# Side-chain preferences of a nanobody against IntS15

The target was Integrator complex subunit 15 (IntS15) from Drosophila melanogaster.

Target sequence: MSMSIDSNKLLLRKGDMKLDNYPTCAVEALTRLETLIASRNKQNMVMQIISEFIFLERTPKDGDVRKSQALPISQMNLFQEFQLIIALIEYFSRPGRDATRNAIFLSLFGSHLTPQRSKLLSRLISTAVSGSVAPLLSSAGTWMQQVGCKTPLSLEVAQNIVSDFISYSRKTPEQLKQLPMVGPHFAANFMVAVADLYLNEQRSPTLNPPPDALLDTITEWMMENPTLCQASQQPLVLPAGAIAMPFTTPLAGLLRWVVLAPLVSNRSAYSNLHLSLLRALQQLVSSGESTALPSQDLMQIVKSLQSYCARLAESKTDPQADAAYQKCMERFAQAVQIALSSNCITNQIQLLCLLESLPPHKLMKIVIEAHKK

Starting nanobody, numbered sequentially rather than by an antibody scheme: QLQLVESGGGLVQAGGSLRLSCTASGREYWMGWFRQGPGKEREFVALIYVSLHSTYYADSVKGRFTISRDNAKNTLYLQMNSLKSEDTAVYYCAATPGYLVYDEHFDYWGKGTRVTVSS

Predicted starting complex, target first:
Amino acid sequence: MSMSIDSNKLLLRKGDMKLDNYPTCAVEALTRLETLIASRNKQNMVMQIISEFIFLERTPKDGDVRKSQALPISQMNLFQEFQLIIALIEYFSRPGRDATRNAIFLSLFGSHLTPQRSKLLSRLISTAVSGSVAPLLSSAGTWMQQVGCKTPLSLEVAQNIVSDFISYSRKTPEQLKQLPMVGPHFAANFMVAVADLYLNEQRSPTLNPPPDALLDTITEWMMENPTLCQASQQPLVLPAGAIAMPFTTPLAGLLRWVVLAPLVSNRSAYSNLHLSLLRALQQLVSSGESTALPSQDLMQIVKSLQSYCARLAESKTDPQADAAYQKCMERFAQAVQIALSSNCITNQIQLLCLLESLPPHKLMKIVIEAHKK
Amino acid sequence: QLQLVESGGGLVQAGGSLRLSCTASGREYWMGWFRQGPGKEREFVALIYVSLHSTYYADSVKGRFTISRDNAKNTLYLQMNSLKSEDTAVYYCAATPGYLVYDEHFDYWGKGTRVTVSS
């Protein structure tokens, strides 16, 4: 495309794009976006083209002034939605142009999403997992880190993958089993998201364990892919000058699973996952890579244990005699020992004080006293 | 059309503190603070991605300035501590509704609030 002096001419040429040729107009729009993405100050124009020609959206107009900031309304029928998924799979399967591809993915799904776009995103990612579409999953990994792995949209995507591949089944499809090899960055970010969904009192007052097949899948991923938790540490590939969001490690959330699991489950998979997490923590120490493990995440585990101990007090049960509590503390002490030895934990003093408030455990007491200098 | 309104500027002695505010009539924005000192080009000060509370600072202000946001009021703050004469500038609030932030390409800018640091 030749350089345009007047950016409004590009938008005013939408008559050259024929809506009756769906999905052709969406494919043409994607090609046009590649040129506009390189023009950093055209983001509003990009979002308008996406809304009109890719998602076929219209702004509500019928006399509702109070709704002037309302989200656009999708005009797509189900066949057009299917056609769009196919076109996007094809577009994002092309090799190369990583920064452009990632920027376009973010322009489609990065902000101001309608419910229909969120549904399409979930369908797109599930389709890419089923098809082992590595370039698309690479873009989805970048997207999830850039928007945040624990945001409502990312959690919705993670929930939909669990629903599509795991729920009501005890066997995980081969395509999901291979996800760490096909899309390691996305797999790591997916683990951050699913770790937040289960065994987390901030999400639910009840400690809800993950589905058995999900637990087994995550455990196998960690056992067979020892560097997977480091995959989100890769620099994001974005256009020059764009600000990249920091990564989040899945280690803290998965540690919460294995530490709290004895309160709700006796599955042996948690023992295997715990060993894999300890090895992952040791590898961070050995490599000299400093990924701060926020003490706030570890304090959430302490708070859950305090709540459990308060319930034991109501039934007049001694926590030191409670086998589940002692197992939680053994696993927690082993992980904390490794993390403190490496200076991987931010604000260690606050964490140590909070750990002392828990009913005693032999190994944890030793760990606390070794680091209270 | 998004409106950005800064406030909180003024005269302060070196070592003192000020808190700047910026109100915006929008949601889900990248927001930031920039400044322009006498005879200088506009320079980046601090940035926040509103949804994630992720923050970035220019090296010259790290440890002294804190950017934050009150989600209920859609108000961006810049807490400026340990002020120096070099911090004297007009401070601008900027925002973009976009999907990426580039250093120099914000869609909306406030008119600025003056901060003067005297010795």

All structures and binding effects described here were predicted by computation, and none was measured.

## The CDR2 and CDR3 loops

The first trial put aspartate in place of Val50, a residue in the nanobody's CDR2 loop that had no consistent contact with the target. The variant was predicted to bind better and became the baseline. Asp50 had no consistent contact either, but its neighbor Tyr49 now packed against target Val147. The polar side chain may have shifted the loop, though no interaction of its own explained the gain.

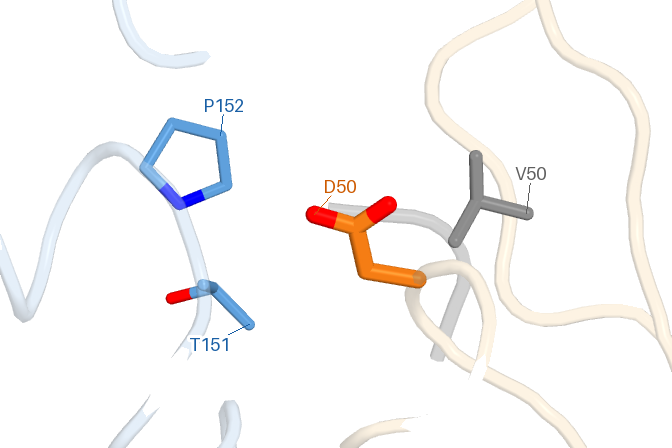
Aspartate (orange) in place of Val50 (gray), with target Thr151 and Pro152 in blue and the earlier binder overlaid on the new pose. Dashes in these pictures mark polar contacts in a single prediction; the text follows the consensus of the predictions, so the two can differ.

The second trial placed glycine at the CDR3 position of Tyr102, which lay against target Arg40, Gly241 and Ala242 and hydrogen-bonded to the backbone of target Ala38. This design was predicted to bind far more weakly, and tyrosine stayed. The nanobody could no longer be placed reliably on the target. Glycine probably both removed a broad packing surface and loosened the loop.

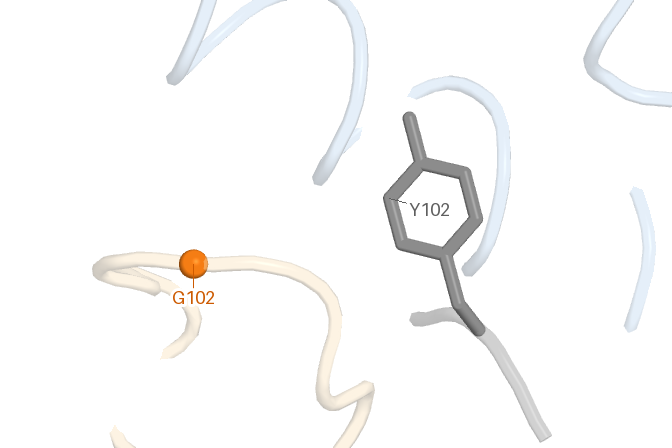
Glycine in place of Tyr102, with the earlier binder overlaid on the new pose and no target residue near enough to draw.

Next came aspartate in place of Pro97, whose backbone accepted a hydrogen bond from target His112. The result was far inferior to the baseline by the score and was set aside. No dependable binding geometry emerged. Because proline restricts backbone rotation, its replacement may have cost CDR3 the shape that presented the following residues to the target.

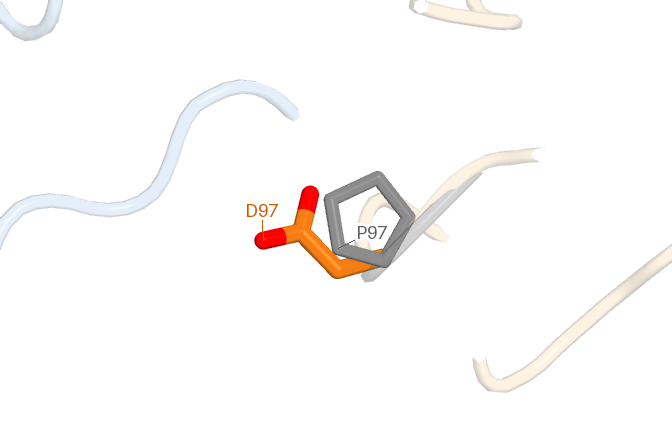
Aspartate in place of Pro97, with the earlier binder superposed on the new pose and no target residue within drawing range.

The fourth trial tested histidine in place of Tyr99. The tyrosine packed against target Ile37, Gln43, Val46, Met47, Leu106 and Ser107, and formed hydrogen bonds from its hydroxyl to the Ile37 backbone and through its own backbone to Gln43. With histidine, the nanobody was predicted to bind far worse, so the baseline stood. Its position on the target became uncertain. The smaller, more polar ring probably filled this largely hydrophobic pocket poorly.

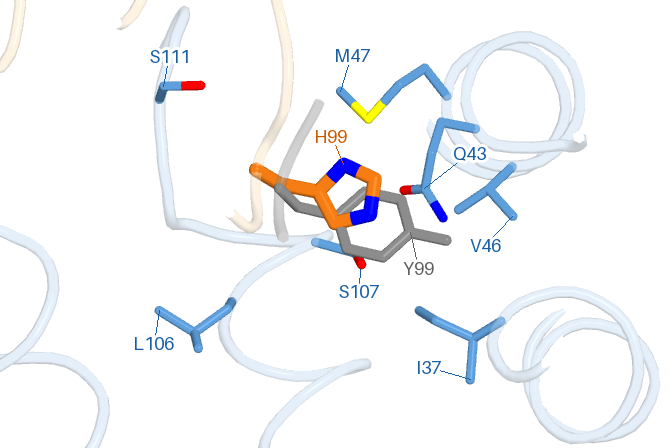
Histidine in place of Tyr99, among target Ile37, Gln43, Val46, Met47, Leu106, Ser107 and Ser111.

The fifth trial put alanine in place of Pro97, still the hydrogen-bond partner of target His112. Predicted binding was far weaker than for the baseline, and proline was retained. The complex was too uncertain for contacts to be assigned. Since a small neutral residue had also fared badly, loss of the proline ring seemed a likelier explanation for both results than charge alone.

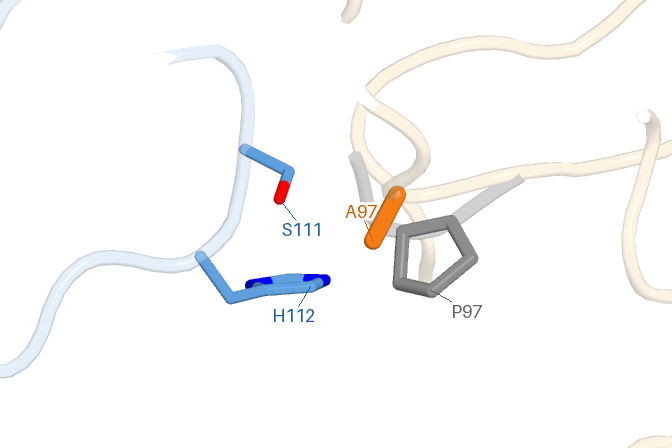
Alanine in place of Pro97 near target Ser111 and His112, with the earlier binder overlaid on the new pose.

In CDR2, the sixth trial introduced glycine in place of Leu52, which had touched target Thr151 in the starting design but had no regular partner in the baseline. The variant was predicted to bind more tightly, and Gly52 was carried forward with Asp50. Glycine made no lasting contact, and binder His105 lost a hydrogen bond to target Arg40, so the contacts did not account for the improvement. Greater backbone freedom or removal of an idle hydrophobic group may have helped.

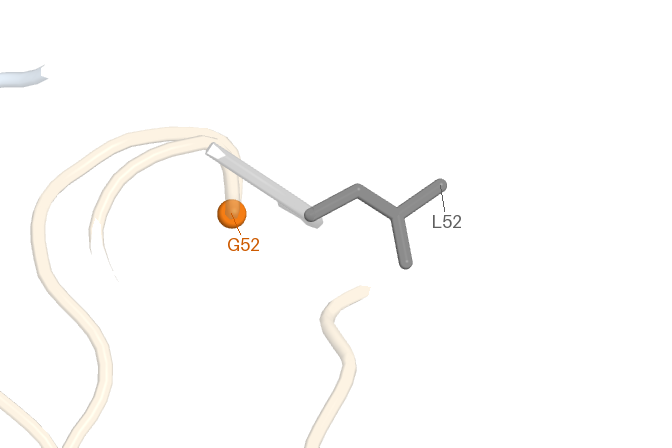
Glycine in place of Leu52, with no target residue close enough to show.

The seventh trial used glutamine in place of Tyr102, which still met target Arg40, Gly241 and Ala242 and bonded to the Ala38 backbone. The design was predicted to bind far worse than the baseline and was dropped. It yielded no well-defined complex. Glutamine can form hydrogen bonds but lacks a rigid aromatic face, which suggested that the ring mattered here.

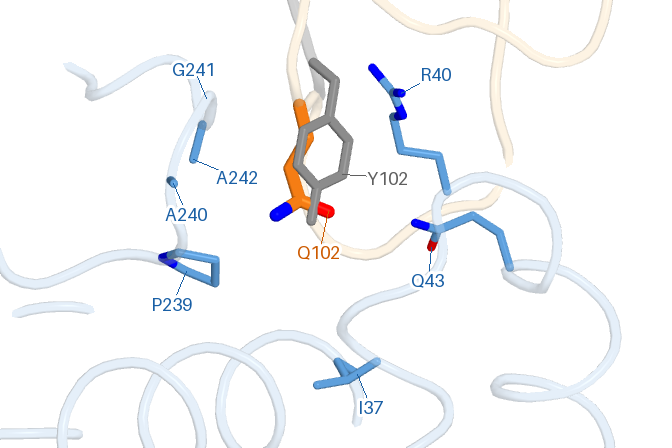
Glutamine in place of Tyr102, beside target Ile37, Arg40, Gln43 and Pro239 to Ala242.

## The CDR2 side, near target Thr151 and Met245

The eighth trial put serine in place of His53, which rested on target Lys150 and Thr151. By the score this variant was far inferior, and the baseline was unchanged. No trustworthy arrangement of the two chains was obtained, leaving the cause unclear.

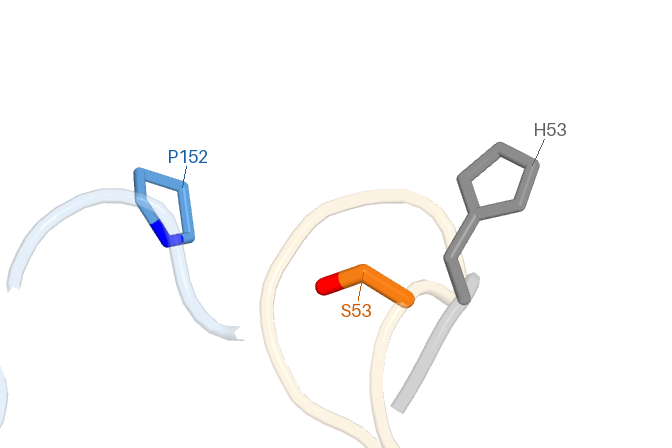
Serine in place of His53 near target Pro152, with the earlier binder superposed on the new pose.

Tryptophan in place of Tyr56 then enlarged a ring that packed against target Ile243, Met245 and Pro246. The nanobody was predicted to bind about as well as before, and tyrosine was kept. Tryptophan met the same target residues. Elsewhere, binder Ser25 gained packing and a backbone hydrogen bond with target Arg66, binder Tyr29 reached target Leu113, and binder His53 parted from target Thr151. The hydrophobic patch appeared to accept either ring without rewarding the larger one.

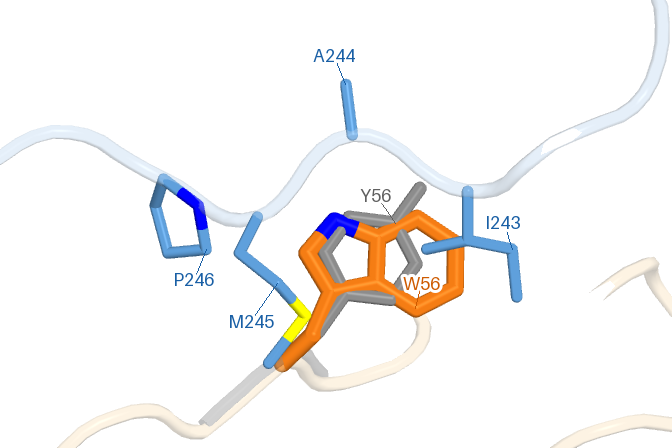
Tryptophan in place of Tyr56, alongside target Ile243, Ala244, Met245 and Pro246.

The tenth trial put glycine in place of His53, whose side chain lay against target Lys150 and Thr151. This design was predicted to bind better, and Gly53 joined Asp50 and Gly52 in the baseline. Glycine only grazed target Val147, Gly148 and Thr151, but binder Ser54 gained a hydrogen bond to the backbone of target Gln145. Binder Tyr49 also settled against target Thr151, and binder Tyr29 against target Leu113. Given the serine result, simply shrinking the side chain was an unlikely explanation. Glycine may have allowed a backbone turn or close approach unavailable to both histidine and serine.

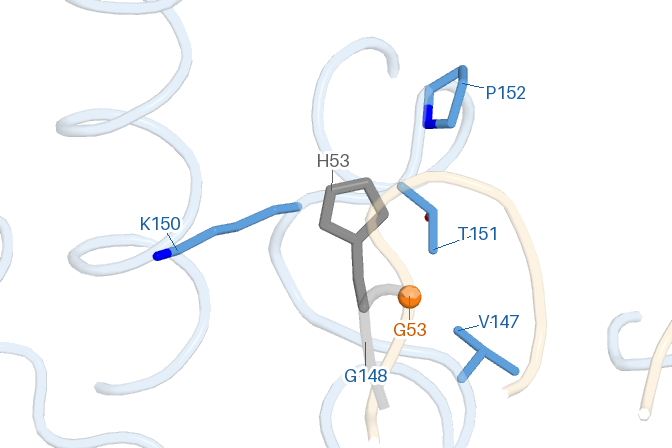
Glycine in place of His53, near target Val147, Gly148, Lys150, Thr151 and Pro152.

## CDR3 around target Gln43, Ser111 and Ala242

The eleventh trial tested threonine in place of Leu100, which packed against target Pro239 and Ala242 and made a backbone hydrogen bond to target Gln43. The variant was predicted to bind far more weakly than the baseline and was not retained. Its placement on the target was unreliable. A shorter, polar side chain branching close to the backbone probably could not reproduce leucine's nonpolar fit.

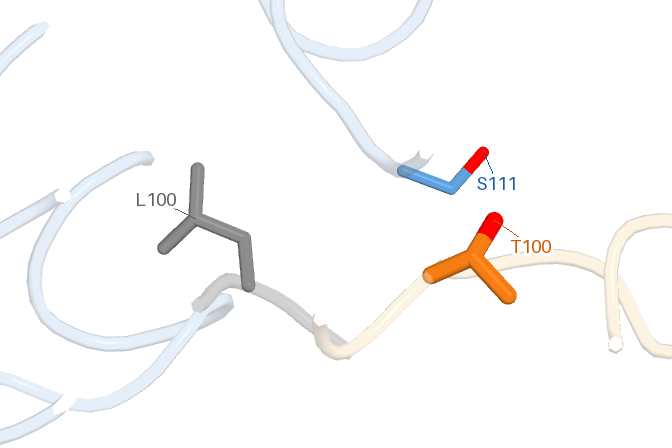
Threonine in place of Leu100, with target Ser111 drawn and the earlier binder overlaid on the new pose.

The twelfth trial introduced leucine in place of Pro97, whose backbone now hydrogen-bonded to target Ser111. The design was inferior by the score, so proline remained. Leucine leaned on target His112, and binder Gly98 took over the backbone bond to Ser111. Binder Arg27 bonded to the backbone of target Ala70, and binder Leu100 reached target Leu238. However, binder Tyr29 lost its packing with target Ser111 and Leu113, and binder Tyr99 its backbone bond to target Gln43. The new contacts apparently did not compensate for disturbing a loop shaped by proline.

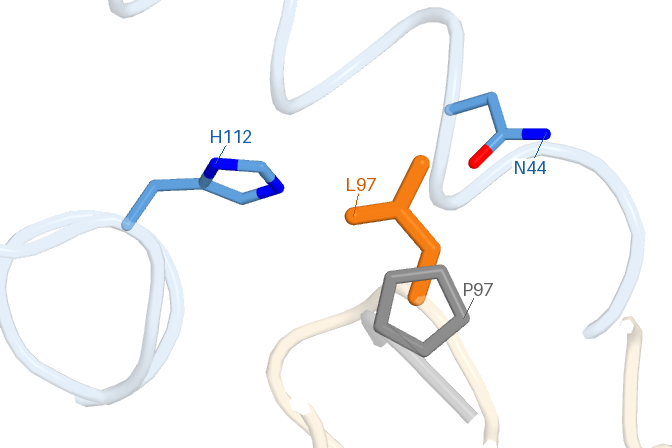
Leucine in place of Pro97, with target Asn44 and His112.

Phenylalanine in place of Tyr102 next removed the hydroxyl from a ring that contacted target Arg40, Gly241 and Ala242 but, in this baseline, no longer bonded to target Ala38. Predicted binding was essentially unchanged, and the edit was not carried forward. Phenylalanine kept the same partners, while binder His105 gained contact with target Arg40. Together with the glycine and glutamine results, this implied that the aromatic ring mattered much more than its hydroxyl.

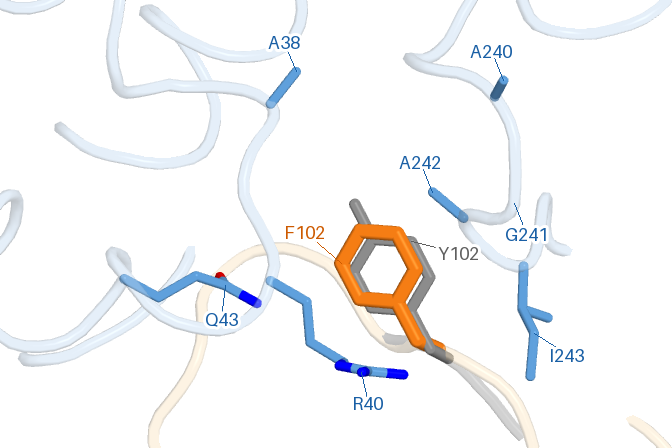
Phenylalanine in place of Tyr102, beside target Ala38, Arg40, Gln43 and Ala240 to Ile243.

The fourteenth trial put histidine in place of Tyr99 again, now with Gly52 and Gly53 present. The tyrosine still sat among target Ile37, Gln43, Val46, Met47, Leu106 and Ser107, with its hydrogen bonds intact. The variant was predicted to bind far worse, and the baseline held. Histidine touched target Met47, Leu106, Ser107 and Gly110, but lost Ile37, Gln43 and Val46 along with the hydrogen bonds. Binder Arg27 gained contact with target His112, and binder Tyr49 and Asp50 with target Ser111, whereas binder Tyr29 left target Ser111 and Leu113, and binder Trp30 left target Gln146. Histidine was probably too short to span the pocket.

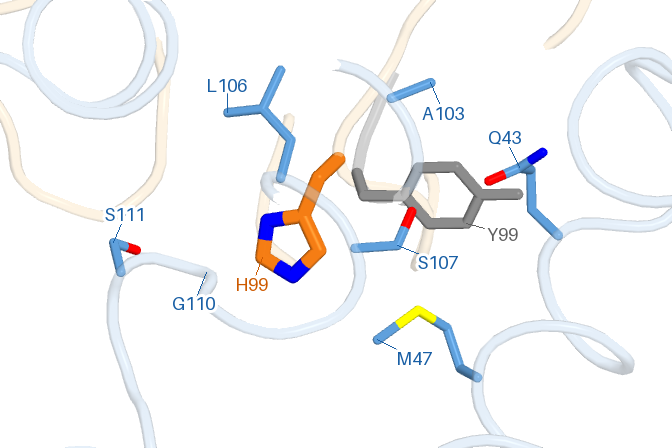
Histidine in place of Tyr99, among target Gln43, Met47, Ala103, Leu106, Ser107, Gly110 and Ser111.

## The interface as a whole

The best design, from the tenth trial, combined Asp50, Gly52 and Gly53. It formed a confidently modelled interface and was predicted to bind far better than the starting nanobody.

Final sequence: QLQLVESGGGLVQAGGSLRLSCTASGREYWMGWFRQGPGKEREFVALIYDSGGSTYYADSVKGRFTISRDNAKNTLYLQMNSLKSEDTAVYYCAATPGYLVYDEHFDYWGKGTRVTVSS

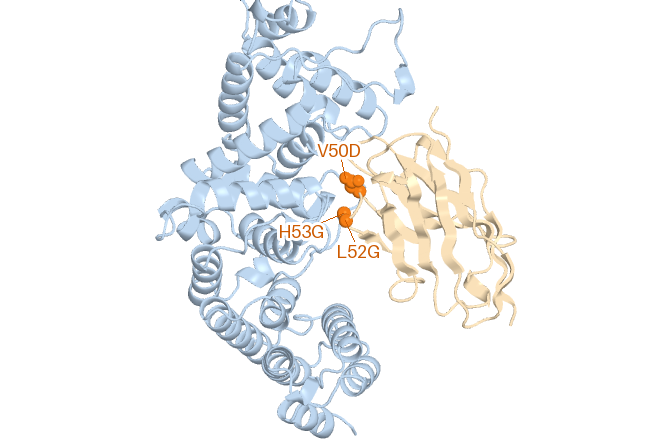
The final complex, with the target pale blue, the binder pale orange and the changes at positions 50, 52 and 53 as orange spheres.

The predictions favored a binder anchored through CDR3. Tyr99 spanned the pocket between target Ile37 and Leu106, Leu100 supplied nonpolar packing against target Pro239 and Ala242, and tyrosine or phenylalanine at position 102 lay against target Arg40, Gly241 and Ala242. Pro97 probably shaped this loop, while Val101 formed a backbone-to-backbone hydrogen bond with target Ile243.

On the CDR2 side, the predictions accepted tyrosine or tryptophan at position 56, over target Ile243, Met245 and Pro246. They preferred aspartate at 50 and glycine at 52 and 53, residues that made little direct contact and may have helped position binder Tyr49 and Ser54. The changes to avoid, by these predictions, were aspartate, alanine or leucine at 97, histidine at 99, threonine at 100, loss of the aromatic ring at 102, and serine at 53.